# Shaping a minibinder against a head-tail joining protein

The target is a head-tail joining protein, or possibly one domain of it: MITVAEIKNNLRIDYDEDDTYLEMLLGAAQLYILGSIEVTVLPDDPKTNTLVFMLVSLWYENRVPATNAIQQQVPFTITAMIHQLRGVV

The starting design is a minibinder of 93 residues: SEKEVLDKIVEELEEILKLVRKGGKGFDIAYEKAKKIVEKLEELAKKSEKASIIELLIFQAKLLVKVIKKGMKSYIEDLIELAKEWVKVIKRN

A model of the two together, with the target as the first chain:
């Protein structure tokens, strides 16, 4: 499963001040995916990690509070990938 | 029962929120309560068919313990609300 360290590397974040915020967003992304595909286990599939990264990146770049993030509309590319991930389960 | 344990955890999360809002010694009591929540969740995960999703909640509960220790009040409130949403997801499935 993708980590905060991997997220920071991909976003080119080289400071630690946002680590707690990123950990919260990671949890929110996992919750969003679990709620969206209505399962009790995150699928063991590369699309899961990609979705987590896309959600965290979206919310981080816009400084969305983690509690608000799980209620927001997401871009079509994220919706399409969620649909594909349902097919894997 | 698993539902009973989860309901009690939600009650304890609400108590932690009250304690943090009071400040002072409330943070110390909240810290000890949060550590007990982690322990209860770890025991639940050992015997639950939903262990994988409960382990994700355990990660967030451990983060809650850290932010209480650091006195990060706004993060504490956000983590409590997220934890309550996690419980809803666990109970739904």
């Amino acid at each position: 499963m993708i980590t905060v360290a991997e997220i920071k590397n991909n976003l080119r974040i080289d400071y630690d001040e946002d680590d707690t915020y990123l950990e919260m967003l990671l949890g929110a992304a996992q919750l969003y995916i679990l709620g969206s595909i209505e399962v009790t286990v995150l699928p063991d599939d590369p699309k899961t990690n990609t979705l987590v990264f896309m959600l965290v990146s979206l919310w981080y770049e816009n400084r969305v509070p983690a509690t608000n993030a799980i209620q927001q509309q997401v871009p079509f590319t994220i919706t399409a990938m969620i649909h594909q991930l349902r097919g894997v389960v | 029962s698993e539902k009973e344990v989860l309901d009690k955890i939600v009650e304890e999360l609400e108590e932690i929120l009250k304690l943090v809002r009071k400040g002072g010694k409330g943070f110390d009591i909240a810290y000890e309560k949060a550590k007990k929540i982690v322990e209860k969740l770890e025991e639940l995960a050992k015997k639950s068919e939903k262990a994988s999703i409960i382990e994700l909640l355990i990660f967030q509960a451990k983060l809650l313990v850290k932010v209480i220790k650091k006195g990060m009040k706004s993060y504490i409130e956000d983590l409590i609300e997220l934890a309550k949403e996690w419980v809803k997801v666990i109970k739904r499935n």

The site follows a target helix from T20 to G35, continues into the loop from E38 to L42, and takes in a neighboring patch around T67 and I70. The binder meets it mainly with helices 3 and 4. None of these binders has been made or tested, so every structure and outcome is a prediction. Each mutant is compared with the parent sequence, meaning the best design up to that point.

## Along the target helix

Can the W86->Y mutant out-bind the starting design? Yes, by a large predicted margin. On binder helix 4, tryptophan lies against the target's Q30, L31 and L34. Tyrosine keeps L31, settles against G27 and hydrogen-bonds to its backbone, while binder L82 shifts from the target's A66 and T67 to A28. Glycine and alanine allow a close approach, so the smaller ring may help the helices nest together. This mutant becomes the parent sequence.

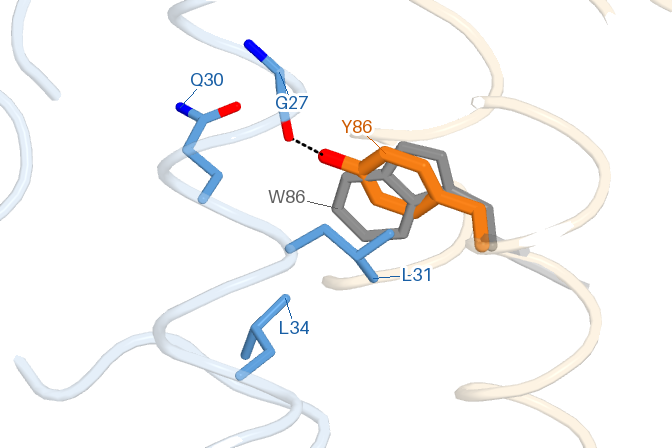
W86->Y, with the old side chain in gray, the new one in orange, and target residues G27, Q30, L31 and L34 in blue. Only one of the repeated predictions is pictured each time, with dashes for its possible hydrogen bonds; some don't hold up in repeat predictions, and the text doesn't count them.

Is binding better after K62->R and L63->K on helix 3, or not? It is predicted to be worse. Position 62 has no steady target contact either way. At 63, a leucine resting against the target's E23 becomes a lysine that forms a salt bridge with it and reaches T20. Exposed salt bridges compete with water and may not repay the loss of hydrophobic packing, though either replacement could be responsible.

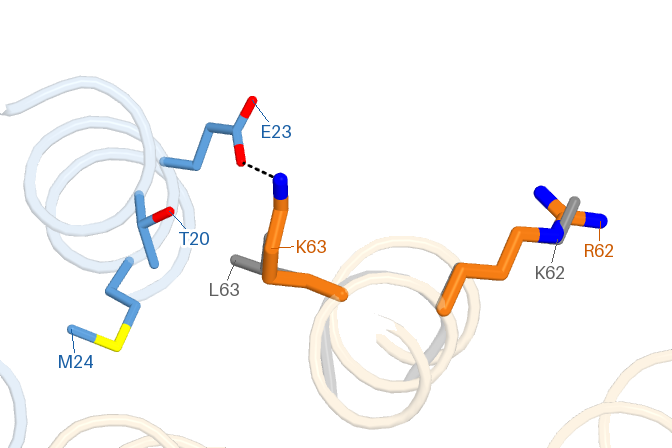
L63->K and K62->R, shown with target residues T20, E23 and M24.

## Target M24 and the loop around T40

True or false: a mutant with L79->T and N93->K binds about as well as the parent sequence? False; its predicted binding is far worse. Leucine on helix 4 covers the target's M24, which the smaller, polar threonine only grazes. The binder's terminal residue 93 still meets target T40, but binder I53 and Q60 lose their hydrogen bonds to the target backbone. Uncovering M24 is a plausible cause, although the pair leaves that unproven.

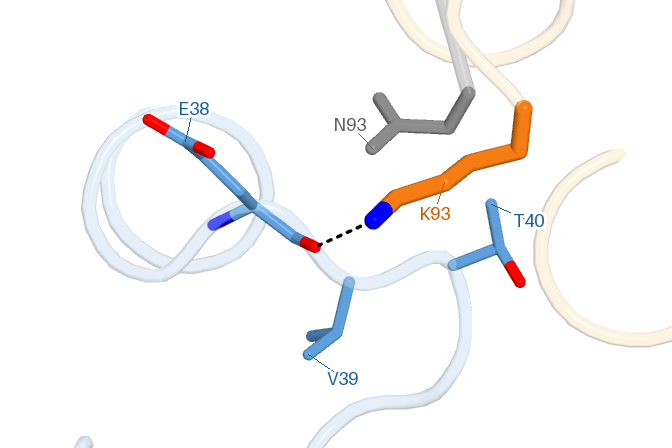
N93->K beside target residues E38, V39 and T40.

Can N93->Q alone beat the parent sequence? No, the prediction is a tie. Asparagine touches the target's T40, and the longer glutamine also reaches E38 and V39. Chain ends tend to be mobile, which may make the extra contact worth little.

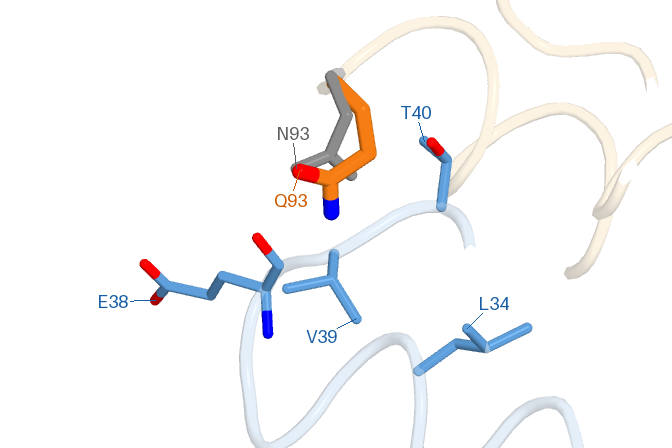
N93->Q with target residues L34, E38, V39 and T40.

Does D78->L improve binding, or not? It does not; modelled binding is worse. Both side chains sit on helix 4 against the target's M24 and T67, so the contacts don't explain the drop. One possibility is that this position is exposed enough to prefer a polar group.

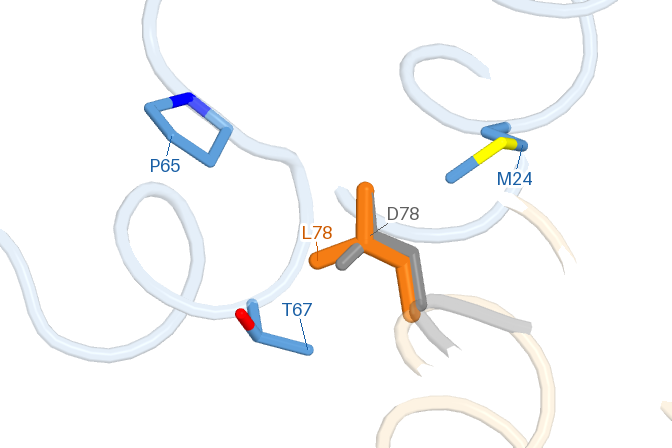
D78->L near target residues M24, P65 and T67.

## Around target G27 and A28

Is it true that Q60->L leaves binding about the same? No, the mutant is expected to bind worse. Glutamine on helix 3 hydrogen-bonds to the backbone of target E23, whereas leucine has no polar tip and merely brushes G27. New contacts appear elsewhere, including a salt bridge from binder K66 to target E23, but they apparently fail to compensate.

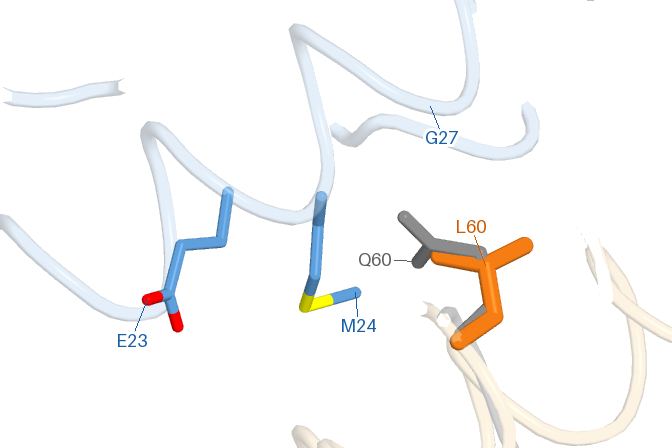
Q60->L with target residues E23, M24 and G27.

Can the L82->F mutant bind more tightly than the parent sequence? No, it falls far short in the prediction. Either residue on helix 4 meets the target's A28, but with phenylalanine present, binder Y86 loses touch with target G27. The bulky, rigid ring may prop the helices apart.

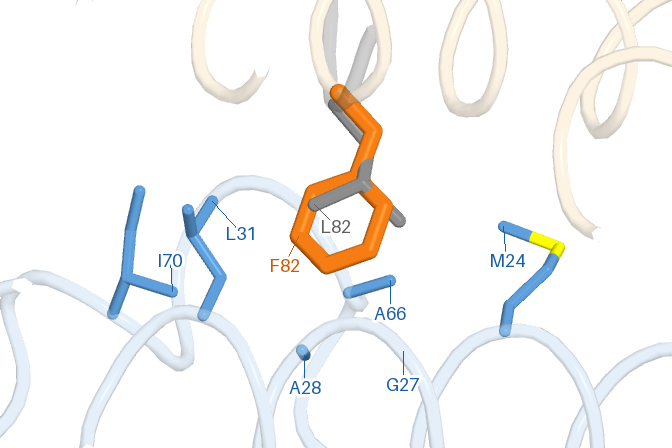
L82->F among target residues M24, G27, A28, L31, A66 and I70.

## The rim of the interface

Is binding stronger with S52->Y and E81->Q, or not? Predicted binding is essentially unchanged. Tyrosine on helix 3 keeps serine's contact with target V41 and adds L42, while position 81 on helix 4 stays against target T67. Binder I53 loses its backbone hydrogen bond to target T40, so gains and losses may cancel.

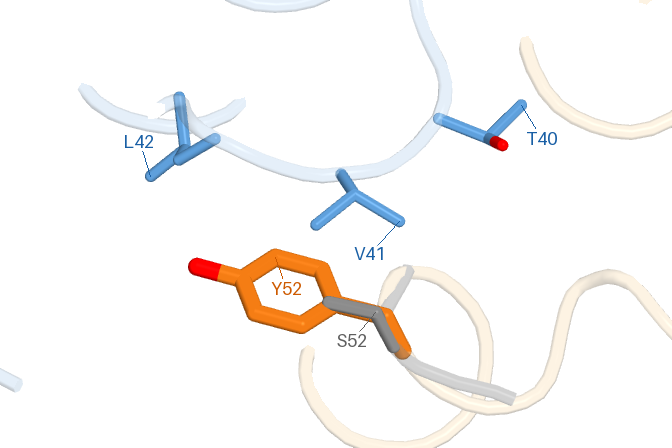
S52->Y beside target residues T40, V41 and L42.

True or false: the S52->A mutant and the parent sequence bind about equally? True, as modelled. Alanine leans on the target's V41 just as serine does, suggesting that the hydroxyl contributes little.

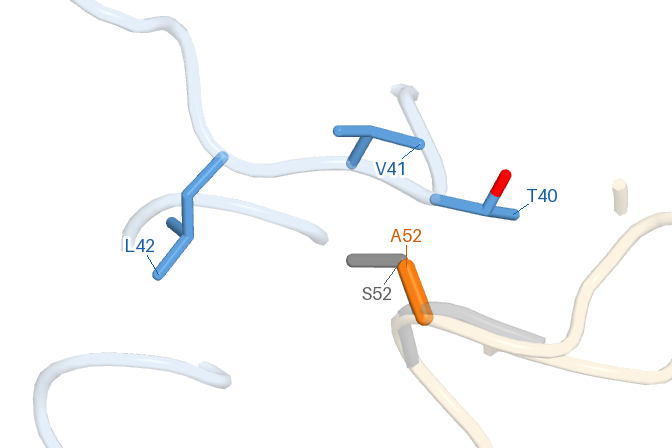
S52->A beside target residues T40, V41 and L42.

Can F59->L with E85->D outdo the parent sequence? No, the computed result is a tie. Position 59 on helix 3 gives up its contact with target E23, the shorter acid on helix 4 still reaches target I70, and binder L63 picks up target T20. The ring at 59 seems dispensable, at least in this combination.

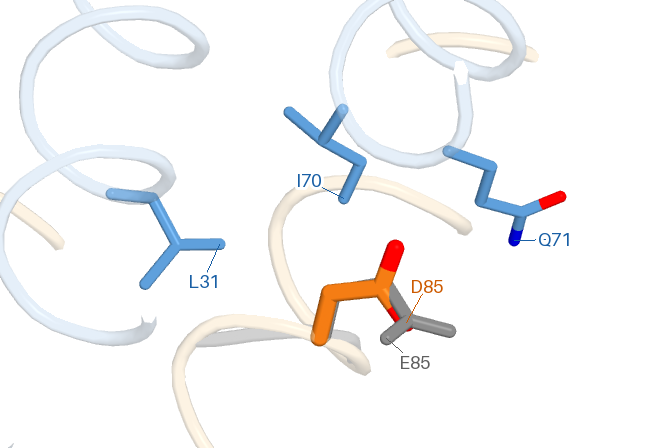
E85->D with target residues L31, I70 and Q71.

Is binding better after E42->I and N93->Q, or not? It is predicted to stay about the same. Binder position 42 lies on helix 2 and makes no lasting target contact as either residue. Q93 again extends from the target's T40 to E38 and V39 without evident benefit.

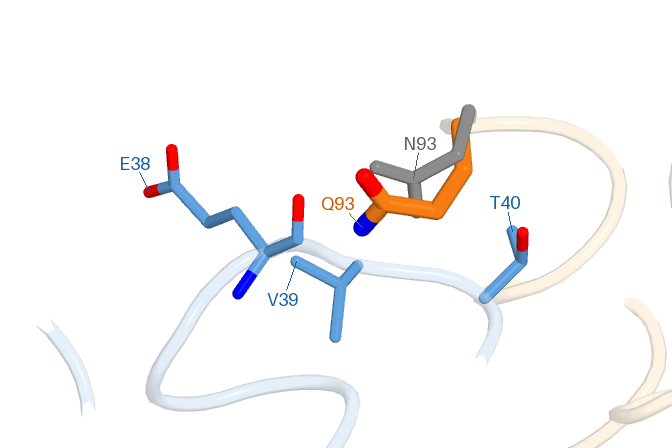
N93->Q next to target residues E38, V39 and T40.

## Helix 4 over target L31

Is it true that the V89->L mutant roughly matches the parent sequence? Yes, their predicted binding is similar. Valine touches the target's L31, and leucine spreads onto L34 and G35 as well, while binder D78 gains a hydrogen bond to target T67. There seems to be room for a larger hydrophobic group, but little reward for it.

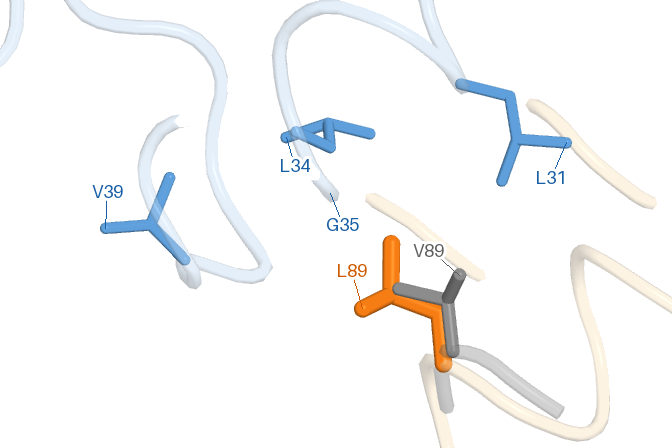
V89->L with target residues L31, L34, G35 and V39.

Can Y86->F give a stronger binder than the parent sequence? No, the two are predicted to tie. Phenylalanine preserves the contacts with target G27 and L31 but cannot hydrogen-bond to the G27 backbone. This suggests that tyrosine's advantage over tryptophan comes mostly from the size and fit of its ring. Y86 stays in the parent sequence.

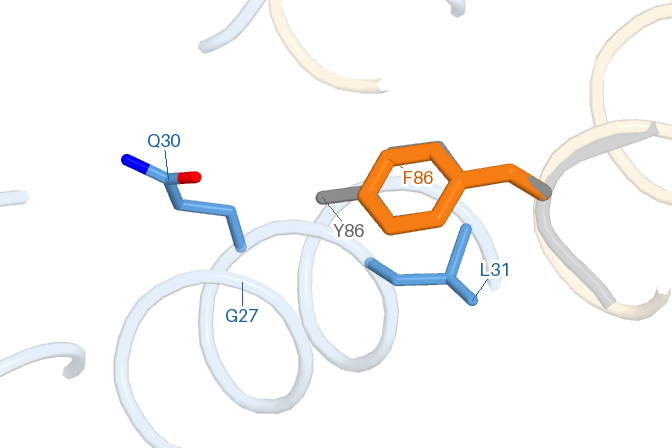
Y86->F with target residues G27, Q30 and L31.

## The two ends of the site, T20 and T40

Do V67->E and N93->Q together improve binding, or not? Yes, predicted binding is better. On helix 3, valine hardly reaches the target's T20, whereas glutamate rests against it and forms a hydrogen bond, and binder L63 joins it there. Q93 keeps target T40, adds E38 and now hydrogen-bonds to the backbone of L34. Since N93->Q alone ties, V67->E probably drives the gain, though the two may cooperate. Both replacements enter the parent sequence.

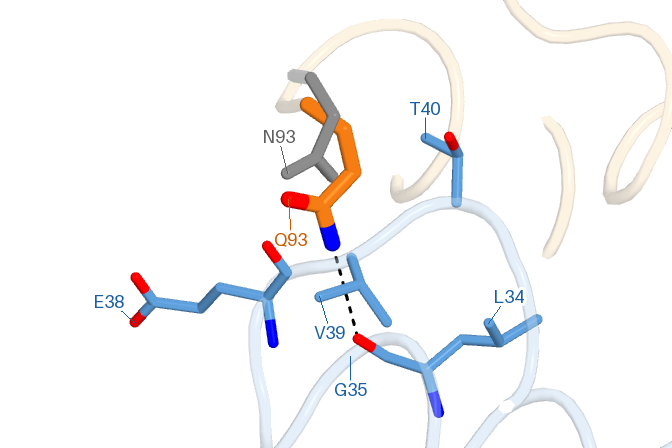
N93->Q among target residues L34, G35, E38, V39 and T40.

True or false: I53->Y makes little difference to binding? False; the mutant is modelled to bind far worse. Isoleucine on helix 3 nestles against the target's L34 and T40, with its own backbone hydrogen-bonded to that of T40. Tyrosine instead contacts L31 and L34 and bonds to the backbones of L34 and V39. The original T40 bond disappears, as does the bond from binder Q60 to target E23, so the large ring probably unseats helix 3.

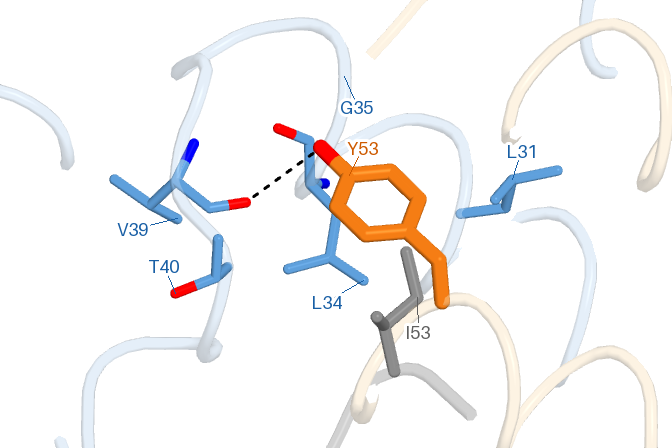
I53->Y among target residues L31, L34, G35, V39 and T40.

Can a mutant carrying L63->F and L79->I out-bind the parent sequence? No, its expected binding is far weaker. Position 63 broadens its contact from target T20 to E23 and M24, and position 79 stays on M24. Along helix 3, however, L56 leaves target Q30, while F59 loses its contact with target E23 and Q60 its hydrogen bond there. Crowding around M24 may displace the helix, and either replacement could contribute.

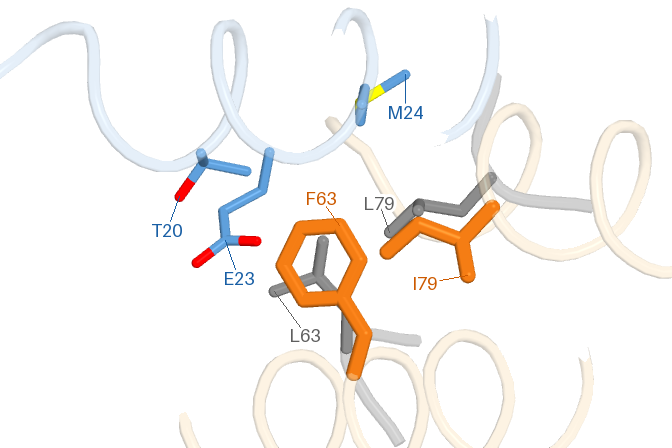
L63->F and L79->I with target residues T20, E23 and M24.

Is binding better after E67->D, or not? It is far worse in the prediction. Aspartate keeps the charge but is one carbon shorter, so it only skims the target's T20 and makes no hydrogen bond. Binder L63 also loses T20. With both valine and aspartate falling short of this threonine, reach appears to matter more than charge alone.

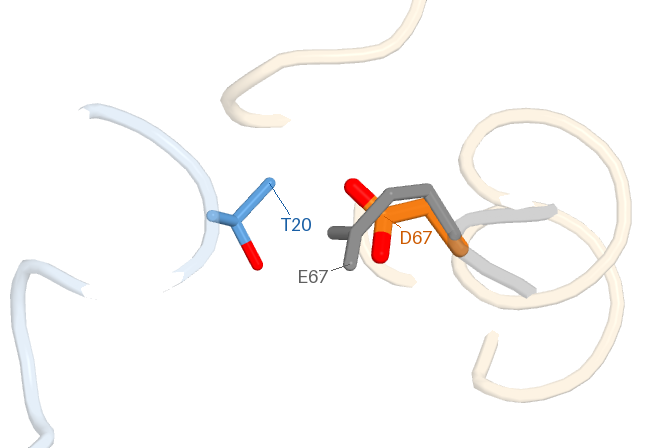
E67->D beside target residue T20.

Is it true that S52->A, made in the current parent sequence, leaves binding about level? Yes, the prediction is again a tie. Both residues contact the target's V41, adding to the impression of a tolerant position. Serine is retained.

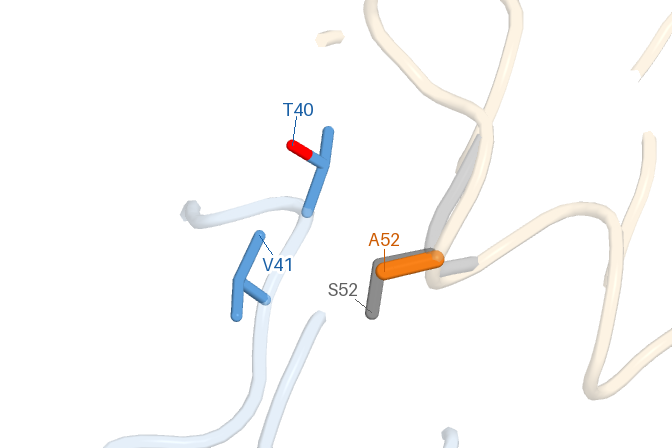
S52->A with target residues T40 and V41.

## From target T20 to A28

Can K70->R with L82->Q surpass the parent sequence? No, it is predicted to fall far short. In the parent sequence, K70 on helix 3 grazes target T20, and L82 sits against target M24 and A28. The mutant cannot be placed reliably on the target, so its contacts are unknown. A polar amide on that hydrophobic patch is a plausible cause, but the replacements are not examined separately.

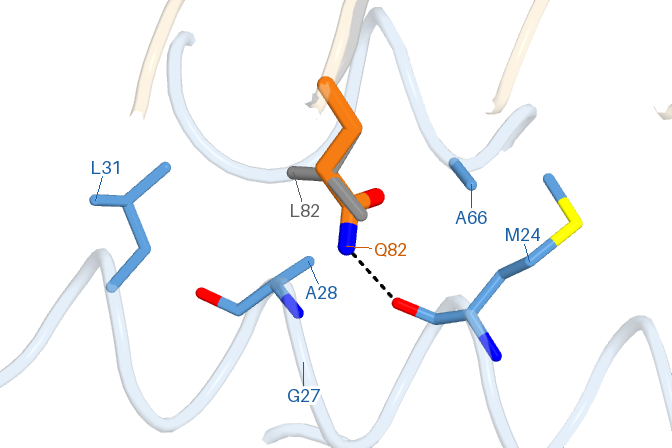
L82->Q with target residues M24, G27, A28, L31 and A66.

## The whole interface

The best design carries W86->Y, V67->E and N93->Q. Its interface is modelled with confidence, and it is predicted to bind far better than the starting design.

Its sequence is: SEKEVLDKIVEELEEILKLVRKGGKGFDIAYEKAKKIVEKLEELAKKSEKASIIELLIFQAKLLVKEIKKGMKSYIEDLIELAKEYVKVIKRQ

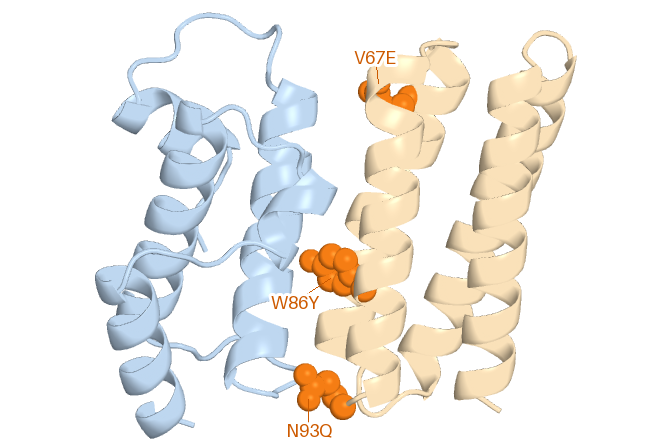
The final complex, with the target in pale blue, the binder in pale orange, and side chains that differ from the start as orange spheres.

The predictions favor a close fit over the target's small G27 and A28. That means a single aromatic ring at binder position 86, either tyrosine or phenylalanine, and leucine at 82. Leucine is also the safest choice at binder positions 63 and 79, although that evidence comes only from paired replacements.

Around this center, the favored binder has glutamine at 60 to meet the backbone of target E23, glutamate at 67 to reach target T20, and isoleucine at 53 to sit against target L34 and T40. Aspartate is preferred to leucine at 78. Binder positions 52 and 89 are more forgiving, as are 59, 81 and 85 in the combinations tried, and 93 accepts asparagine or glutamine.

The predictions argue against aromatic bulk at 53 or 82, tryptophan at 86, a shortened side chain at 67, leucine at 60, and probably polar residues at 79 or 82. They give little reward for extra contacts at the rim, and favor side chains that keep both binder helices seated along the target.